# Designing a nanobody against a Clostridiaceae SWIM-type domain-containing protein

Target, a SWIM-type domain-containing protein from a Clostridiaceae bacterium: MILNIKLNEIQELATNGKAYAEGRQFFTDGYIREMIYDAAKKQYQARIYDPETGDAITTITVNKQGRPIHASCSCDDFKQFVGCCSHLVASMLLAESTEINPGKKKI

Starting nanobody, numbered sequentially like the target: QVQLQESGGGLVQAGGSLRLSCAASGNSSGKNSMGWYRQAPGKEREFVAGIAKILVLTADSVKGRFTISRDNAKNTVYLQMNSLKPEDTAVYYCAAKPRGGDPMYWGQGTQVTVSS

Computed backbone of the complex, before any changes:
Amino acid sequence: MILNIKLNEIQELATNGKAYAEGRQFFTDGYIREMIYDAAKKQYQARIYDPETGDAITTITVNKQGRPIHASCSCDDFKQFVGCCSHLVASMLLAESTEINPGKKKI
Amino acid sequence: QVQLQESGGGLVQAGGSLRLSCAASGNSSGKNSMGWYRQAPGKEREFVAGIAKILVLTADSVKGRFTISRDNAKNTVYLQMNSLKPEDTAVYYCAAKPRGGDPMYWGQGTQVTVSS
């Protein structure tokens, strides 16, 4: 399963430029420790290592076309600001660039 | 410089529906990511739903009951709230993120009260 989103759309979804820059850094540095795709829930689930705050858990739910229709994160930034936190940005970058088969981890 | 005006709040019985509207105006209003937050008495403000160009974000607590949509011609976002529960009682705030979300702009809020 590949997330159906464009890179410029991920940048627009970030809460701010800092969130986008940090999310790209998490992605390029390999801080996404695991990601699975749950086909029954149509949902990506990921754990991101964040050295500042500890692990964050992200979820991204997709429709039949693979477009994200719901997203959430366990971090405080997600609860306080409209848009995608750095952890969601990182998760989307990985899910957009890499096929995640149902029931397999991608590290 | 974005101004946000919420409307559509009120009192409704459990199981009922409401539609909130948030009209955005100002220099860059047509390109904003927009969303809804709510704050119940004694609780922290929490995210409800958001929409950017193509992405809808919805908190798990309202998934399947609340739908966010946008009319780009009117620079207005809507929150359709169905199957309302007493725990949905809160002040609902519209928020906008002009470019990458810094700073965010906030409306003054609209009260939603769901009675049993």

All structures and binding effects described here come from prediction rather than measurement.

## Candidate 1

The Leu55Phe/Lys97Phe variant is predicted to bind less strongly than the template, the best design so far, which here is the starting nanobody. In the template, Leu55 in CDR2 rests against target Leu13 and Pro68, and Lys97 in CDR3 against target Thr15. The variant cannot be placed reliably on the target, so contacts cannot explain the loss.

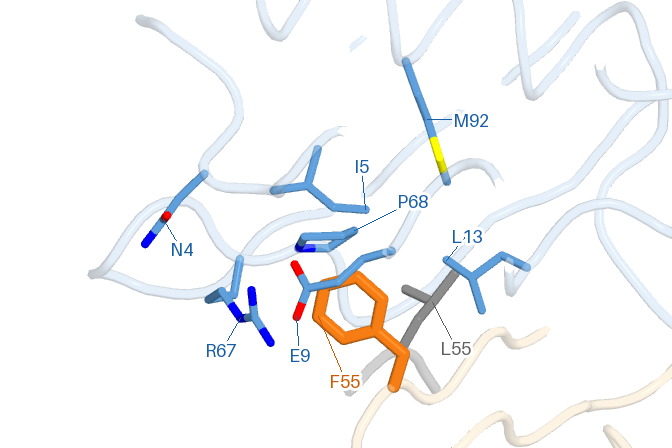
Leu55Phe near target Leu13, Arg67 and Pro68, with the old side chain gray, the new one orange and target residues blue. Throughout, dashed lines are the polar contacts of just the one model drawn; the text follows the consensus of the predictions, so the two can differ.

## Candidate 2

Swap in Ile54Phe and Gly100Asn, and predicted binding becomes far stronger. Ile54 only grazes target Arg67, whereas Phe54 lies against Ile5, Leu13 and Arg67. The broad ring plausibly covers more of this largely nonpolar patch. Asn100 adds light contact with target Gln11 and Glu12, while binder Lys97 leaves target Thr15. The mutations share the credit, and this candidate becomes the template.

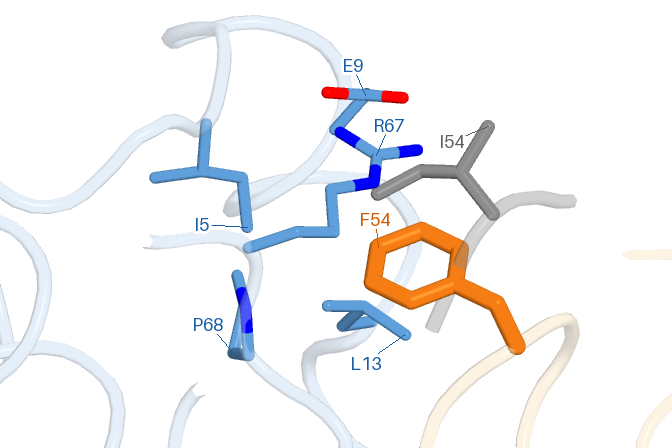
Ile54Phe beside target Ile5, Glu9, Leu13 and Arg67.

## Candidate 3

In silico, the affinity of the Ala52Gly/Val56Arg variant declines relative to the template. Gly52 gives up alanine's light contact with target Leu13, Val82 and Gly83. Arg56 keeps the backbone hydrogen bonds to target Ile69 and Ala71 but no longer leans on His70. Binder Lys53 also loses its salt bridge to target Glu12. These losses apparently outweigh a new hydrogen bond from binder Lys97 to target Ala14.

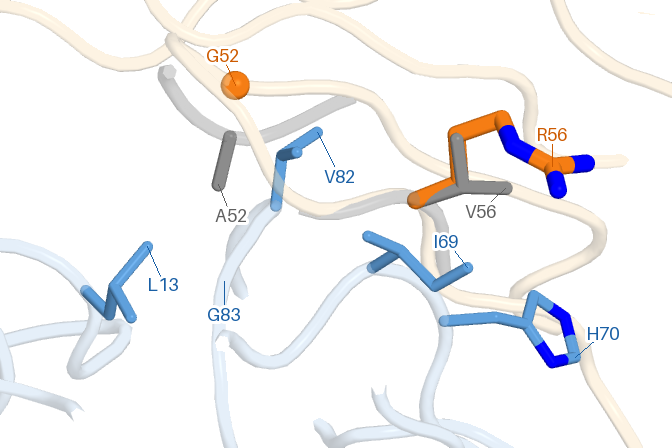
Val56Arg and Ala52Gly with target Leu13, Ile69, His70 and Val82.

## Candidate 4

For Val56Lys with Pro98Glu, the computed outcome is positive for binding. Lys56 preserves valine's backbone bonds and its contact with target His70, while position 98 stays off the target. The gains appear elsewhere: binder Thr58 bonds to target Ser72, binder Asp60 meets target Ser74, and binder Lys97 bonds to the target's Val82 backbone. The pair may help the loops settle, and this candidate becomes the template.

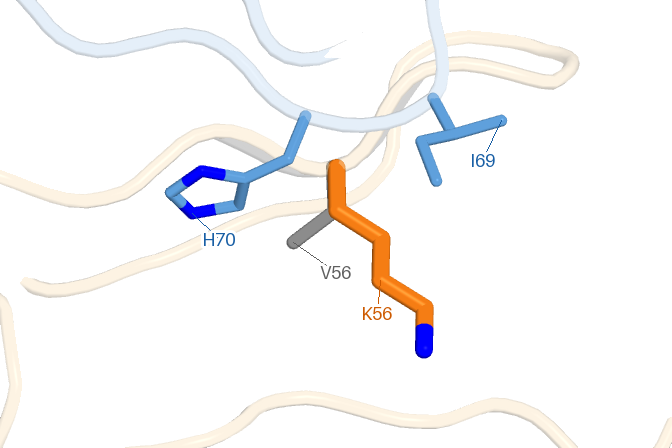
Val56Lys beside target Ile69 and His70.

## Candidate 5

With Lys97Tyr, Arg99Lys and Asp102Met, predicted binding weakens. Tyr97 keeps a hydrogen bond to the target's Thr15 backbone but loses the one to Val82. Lys99 newly bonds to the backbone of target Glu12 and Ala14, and position 102 remains unengaged. Meanwhile, binder Tyr37, Thr58 and Asp60 lose their links to target Phe81, Ser72 and Ser74, respectively, which may cost more than Lys99 adds.

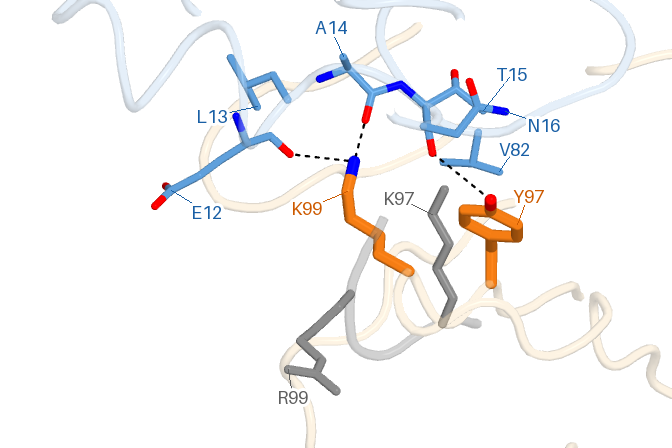
Lys97Tyr and Arg99Lys near target Glu12, Ala14, Thr15 and Val82.

## Candidate 6

The candidate carrying Lys56Gly and Asp102Met is expected to bind more weakly than the template. Gly56 retains the backbone bonds but has no side chain to lay against target His70, and Met102 finds no lasting partner. Binder Thr58, Lys97 and Asn100 each lose hydrogen bonding. Glycine's flexibility may loosen CDR2 where it runs along the target strand.

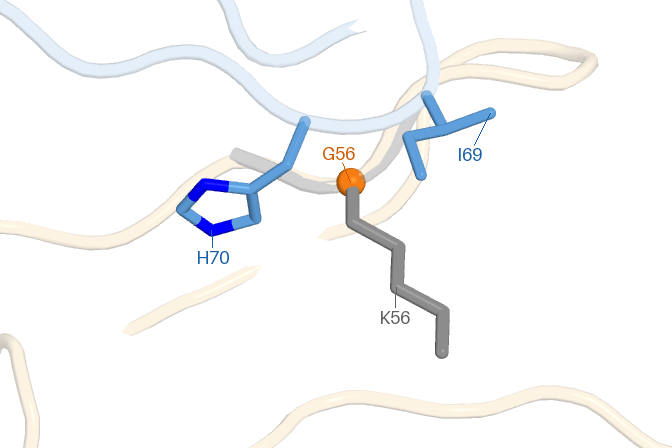
Lys56Gly beside target Ile69 and His70.

## Candidate 7

The modelled interaction of the Thr58Asn/Gly101Gln variant loses strength against the template. Thr58 hydrogen-bonds to target His70, Ala71 and Ser72, whereas Asn58 merely brushes them. Gln101 loses glycine's backbone bond to target Thr15. Threonine's branched side chain favors an extended backbone, and glycine permits tight turns, so either mutation could disturb a useful loop shape.

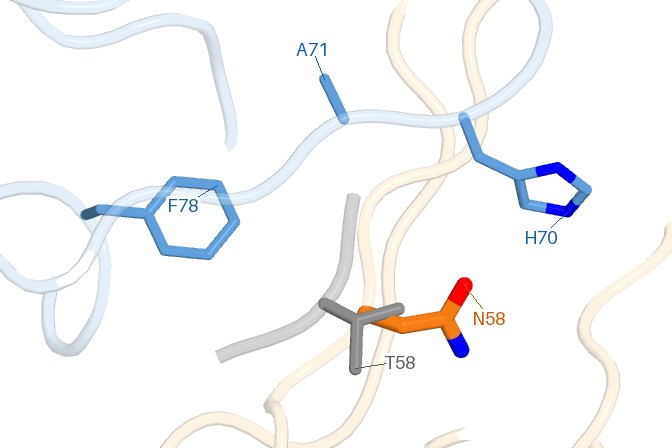
Thr58Asn near target His70, Ala71 and Phe78.

## Candidate 8

Swap in Lys56Gly, Lys97Tyr and Arg99Lys, and the result is a weaker predicted binder. Gly56 again forfeits contact with target His70. Tyr97 trades lysine's hydrogen bonds for packing against target Val82, and Lys99 stays unengaged. Binder Lys53 gains contact with target Leu13, but framework Tyr37 loses its bonds to the target's Phe81 and Val82 backbone. No single mutation can be blamed.

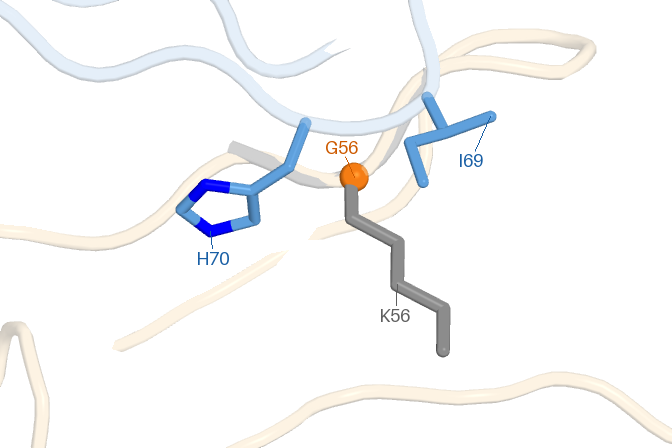
Lys56Gly with target Ile69 and His70.

## Candidate 9

In silico, affinity falls below the template's with Ile51Leu and Phe54Met. Position 51 grazes target Val82 as either residue. Met54, however, abandons the ring's contacts with target Ile5, Glu9, Leu13 and Arg67 and only skims Ile69. A new bond from binder Lys63 to target Thr59 does not compensate. Together with candidate 2, this suggests that the patch prefers a flat ring to an aliphatic chain.

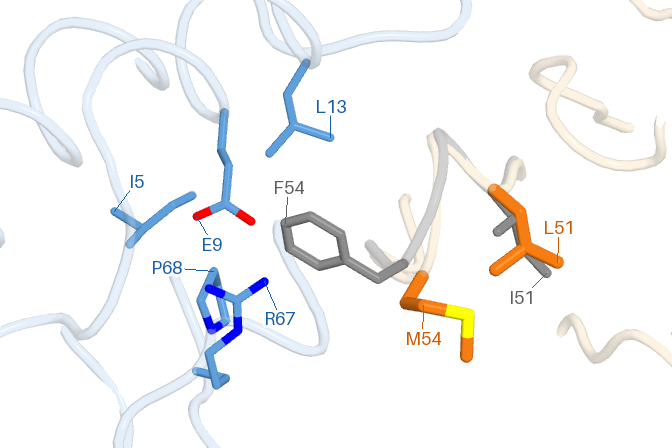
Phe54Met and Ile51Leu with target Ile5, Glu9, Leu13 and Arg67.

## Candidate 10

For Met34Arg with Asn100Ser, the computed outcome is about flat for binding, and the template stands. Position 34 in CDR1 remains marginal, just reaching target Val82. Asn100 bonds to the backbone of target Gln11 and Ala14 and rests on Thr15, whereas Ser100 bonds to the backbone of Ala14 and Asn16. In this setting, either small polar side chain seems able to engage the exposed backbone.

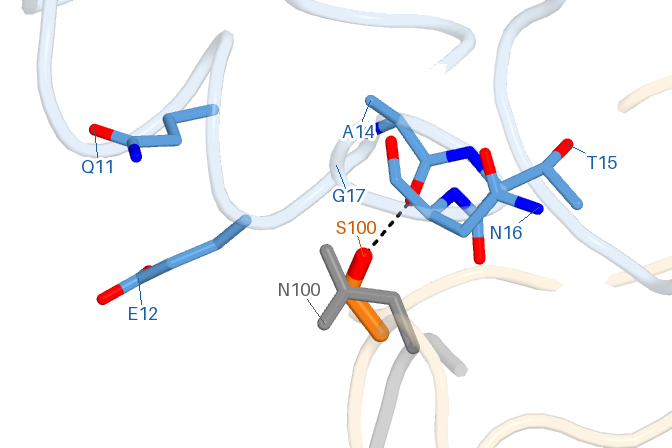
Asn100Ser near target Gln11, Ala14, Thr15 and Asn16.

## Candidate 11

With Ala52Val, Lys97Tyr and Asp102Met, predicted binding improves, and this candidate becomes the template. Val52 keeps alanine's light contacts. Tyr97 exchanges lysine's hydrogen bonds for packing against target Val82, and Met102 reaches target Phe81, which aspartate did not. Both are nonpolar matches. Binder Asn100 gains backbone partners in target Glu12 and Leu13 while releasing Gln11, and binder Gly101 bonds to target Val82, although binder Tyr37 loses its bonds to target Phe81 and Val82.

Candidate 5 also carries Tyr97 and Met102, but with Ala52 and Lys99, so their value appears to depend on the surrounding residues.

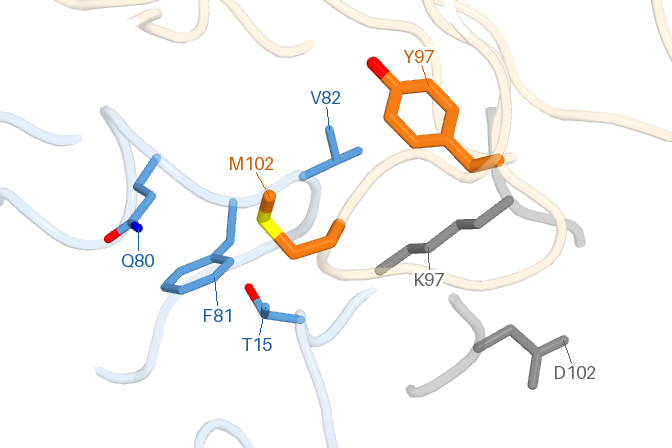
Lys97Tyr and Asp102Met near target Thr15, Phe81 and Val82.

## Candidate 12

The candidate carrying Lys53Arg and Thr58Tyr is expected to bind more weakly than the template. Where Lys53 simply rests against target Glu12, Arg53 adds a salt bridge and reaches Leu13. Tyr58 keeps the backbone bonds to target Ala71 and Ser72 and adds contact with His70. These contacts look favorable and do not explain the decline.

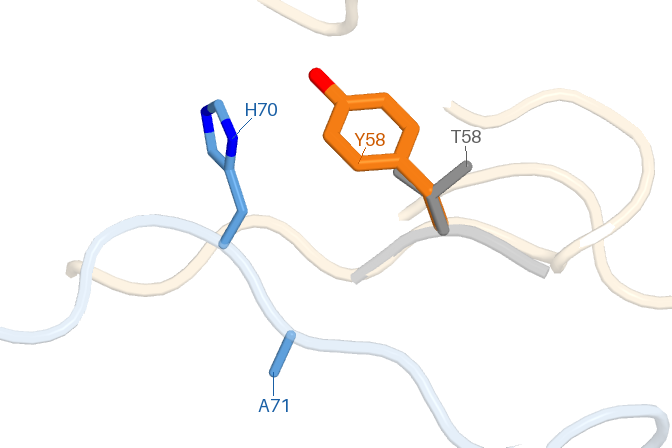
Thr58Tyr beside target His70 and Ala71.

## Candidate 13

The modelled interaction of the Thr58Tyr/Arg99Lys variant is far weaker than the template's. Tyr58 meets target His70 but loses the bond to Ser72. Lys99 newly bonds to the backbone of target Glu12 and Ala14, while binder Asn100, Gly101 and Met102 lose their links to target Leu13, Val82 and Phe81, respectively. Lys99 may gain its partners at the expense of the rest of CDR3.

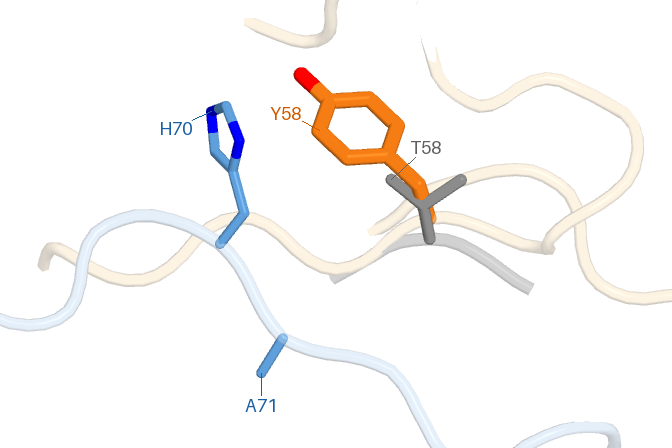
Thr58Tyr with target His70 and Ala71.

## Candidate 14

Swap in Lys53Arg, Lys56Gly and Thr58Tyr, and predicted binding ends up weaker. Arg53 again forms a salt bridge with target Glu12, and Tyr58 gains the contact with target His70 that Gly56 gives up. Framework Phe47 loses its backbone bond to target Lys79, and binder Asn100 releases target Glu12 and Leu13. As in candidate 12, the salt bridge brings no net gain.

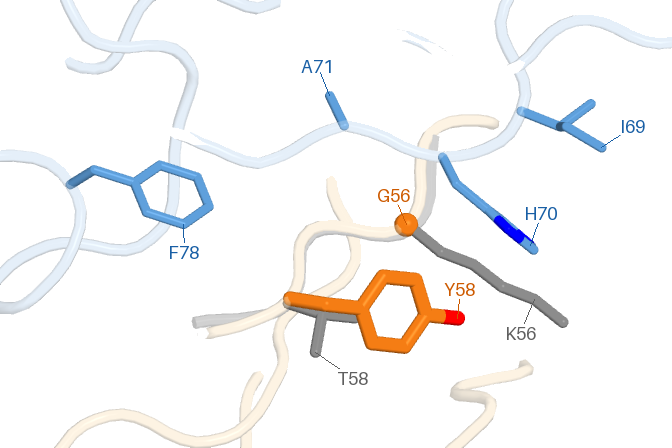
Thr58Tyr and Lys56Gly near target Ile69, His70 and Ala71.

## Candidate 15

In silico, the Leu57His/Thr58Ser/Asn100Ser variant has lower affinity than the template. His57 still contacts target Phe78 and Gly83 but replaces leucine's packing against Ala71 with a backbone-directed hydrogen bond, putting a polar ring in a nonpolar spot. Ser58 bonds to target His70 instead of Ala71 and Ser72. Ser100 loses asparagine's hold on the target altogether, so its tolerance in candidate 10 seems to depend on context.

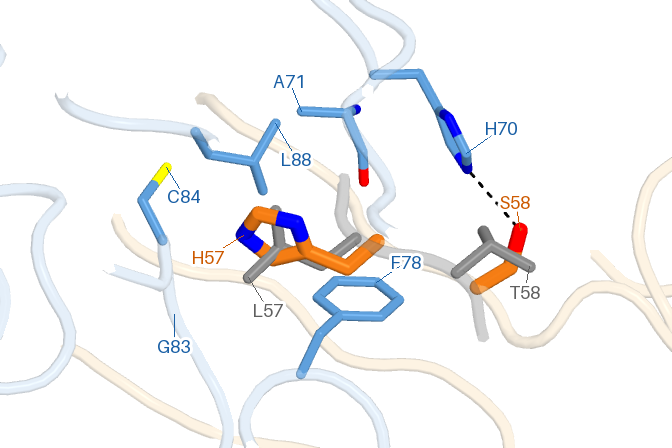
Leu57His and Thr58Ser near target His70, Ala71, Phe78 and Gly83.

## Candidate 16

For Ser33Gly with Thr58Tyr, the computed outcome is strongly negative for binding. Position 33 in CDR1 has no lasting target contact as either residue. Tyr58 lies against target His70 but loses the backbone bonds to Ala71 and Ser72. Binder Phe54 also leaves target Glu9, and binder Asn100 releases target Glu12 and Leu13. Every Tyr58 candidate falls behind, which implicates the bulky ring, although it is never tested alone.

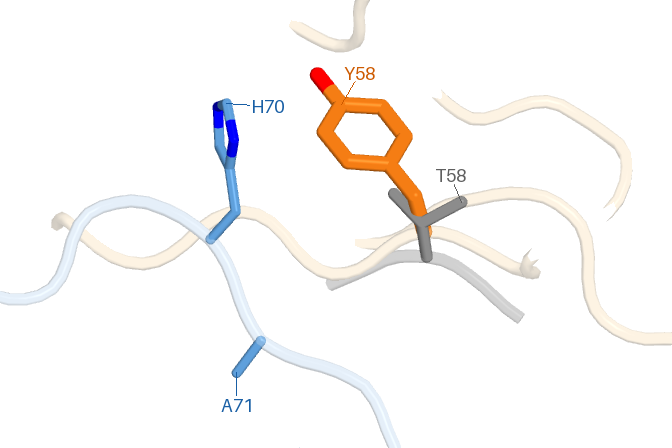
Thr58Tyr next to target His70 and Ala71.

## What the target wants from a binder

Candidate 11 is the best design, with a confidently modelled interface and far stronger predicted binding than the starting nanobody. It carries Ala52Val, Ile54Phe, Val56Lys, Lys97Tyr, Pro98Glu, Gly100Asn and Asp102Met.

Final sequence: QVQLQESGGGLVQAGGSLRLSCAASGNSSGKNSMGWYRQAPGKEREFVAGIVKFLKLTADSVKGRFTISRDNAKNTVYLQMNSLKPEDTAVYYCAAYERNGMPMYWGQGTQVTVSS

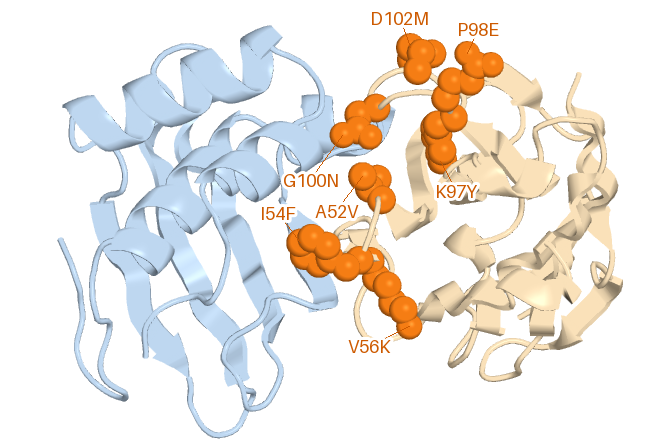
The final complex, with the target pale blue, the binder pale orange and side chains that differ from the start as orange spheres.

The predictions favor a CDR2 that pairs with the target strand at Ile69 to Ser72 and covers the nonpolar surface beside it. That means an aromatic ring at binder position 54 against target Ile5 and Leu13, leucines at 55 and 57, a side chain at 56 that lies against target His70, and threonine at 58.

In CDR3, they favor a small polar residue at 100, most dependably asparagine, to bond with the target backbone at Glu12 to Ala14, followed by glycine at 101. Binder Tyr97 and Met102 cover target Val82 and Phe81 in the design that also has Val52 and Arg99. Framework Tyr37 and Phe47 complete the contact with target Phe78 to Val82.

The predictions disfavor designs with glycine at 56, methionine at 54, lysine at 99 or tyrosine, asparagine or serine at 58, though each is tested only alongside other mutations. Overall, they favor keeping the backbone bonds and nonpolar contacts together over adding a salt bridge or an isolated hydrogen bond.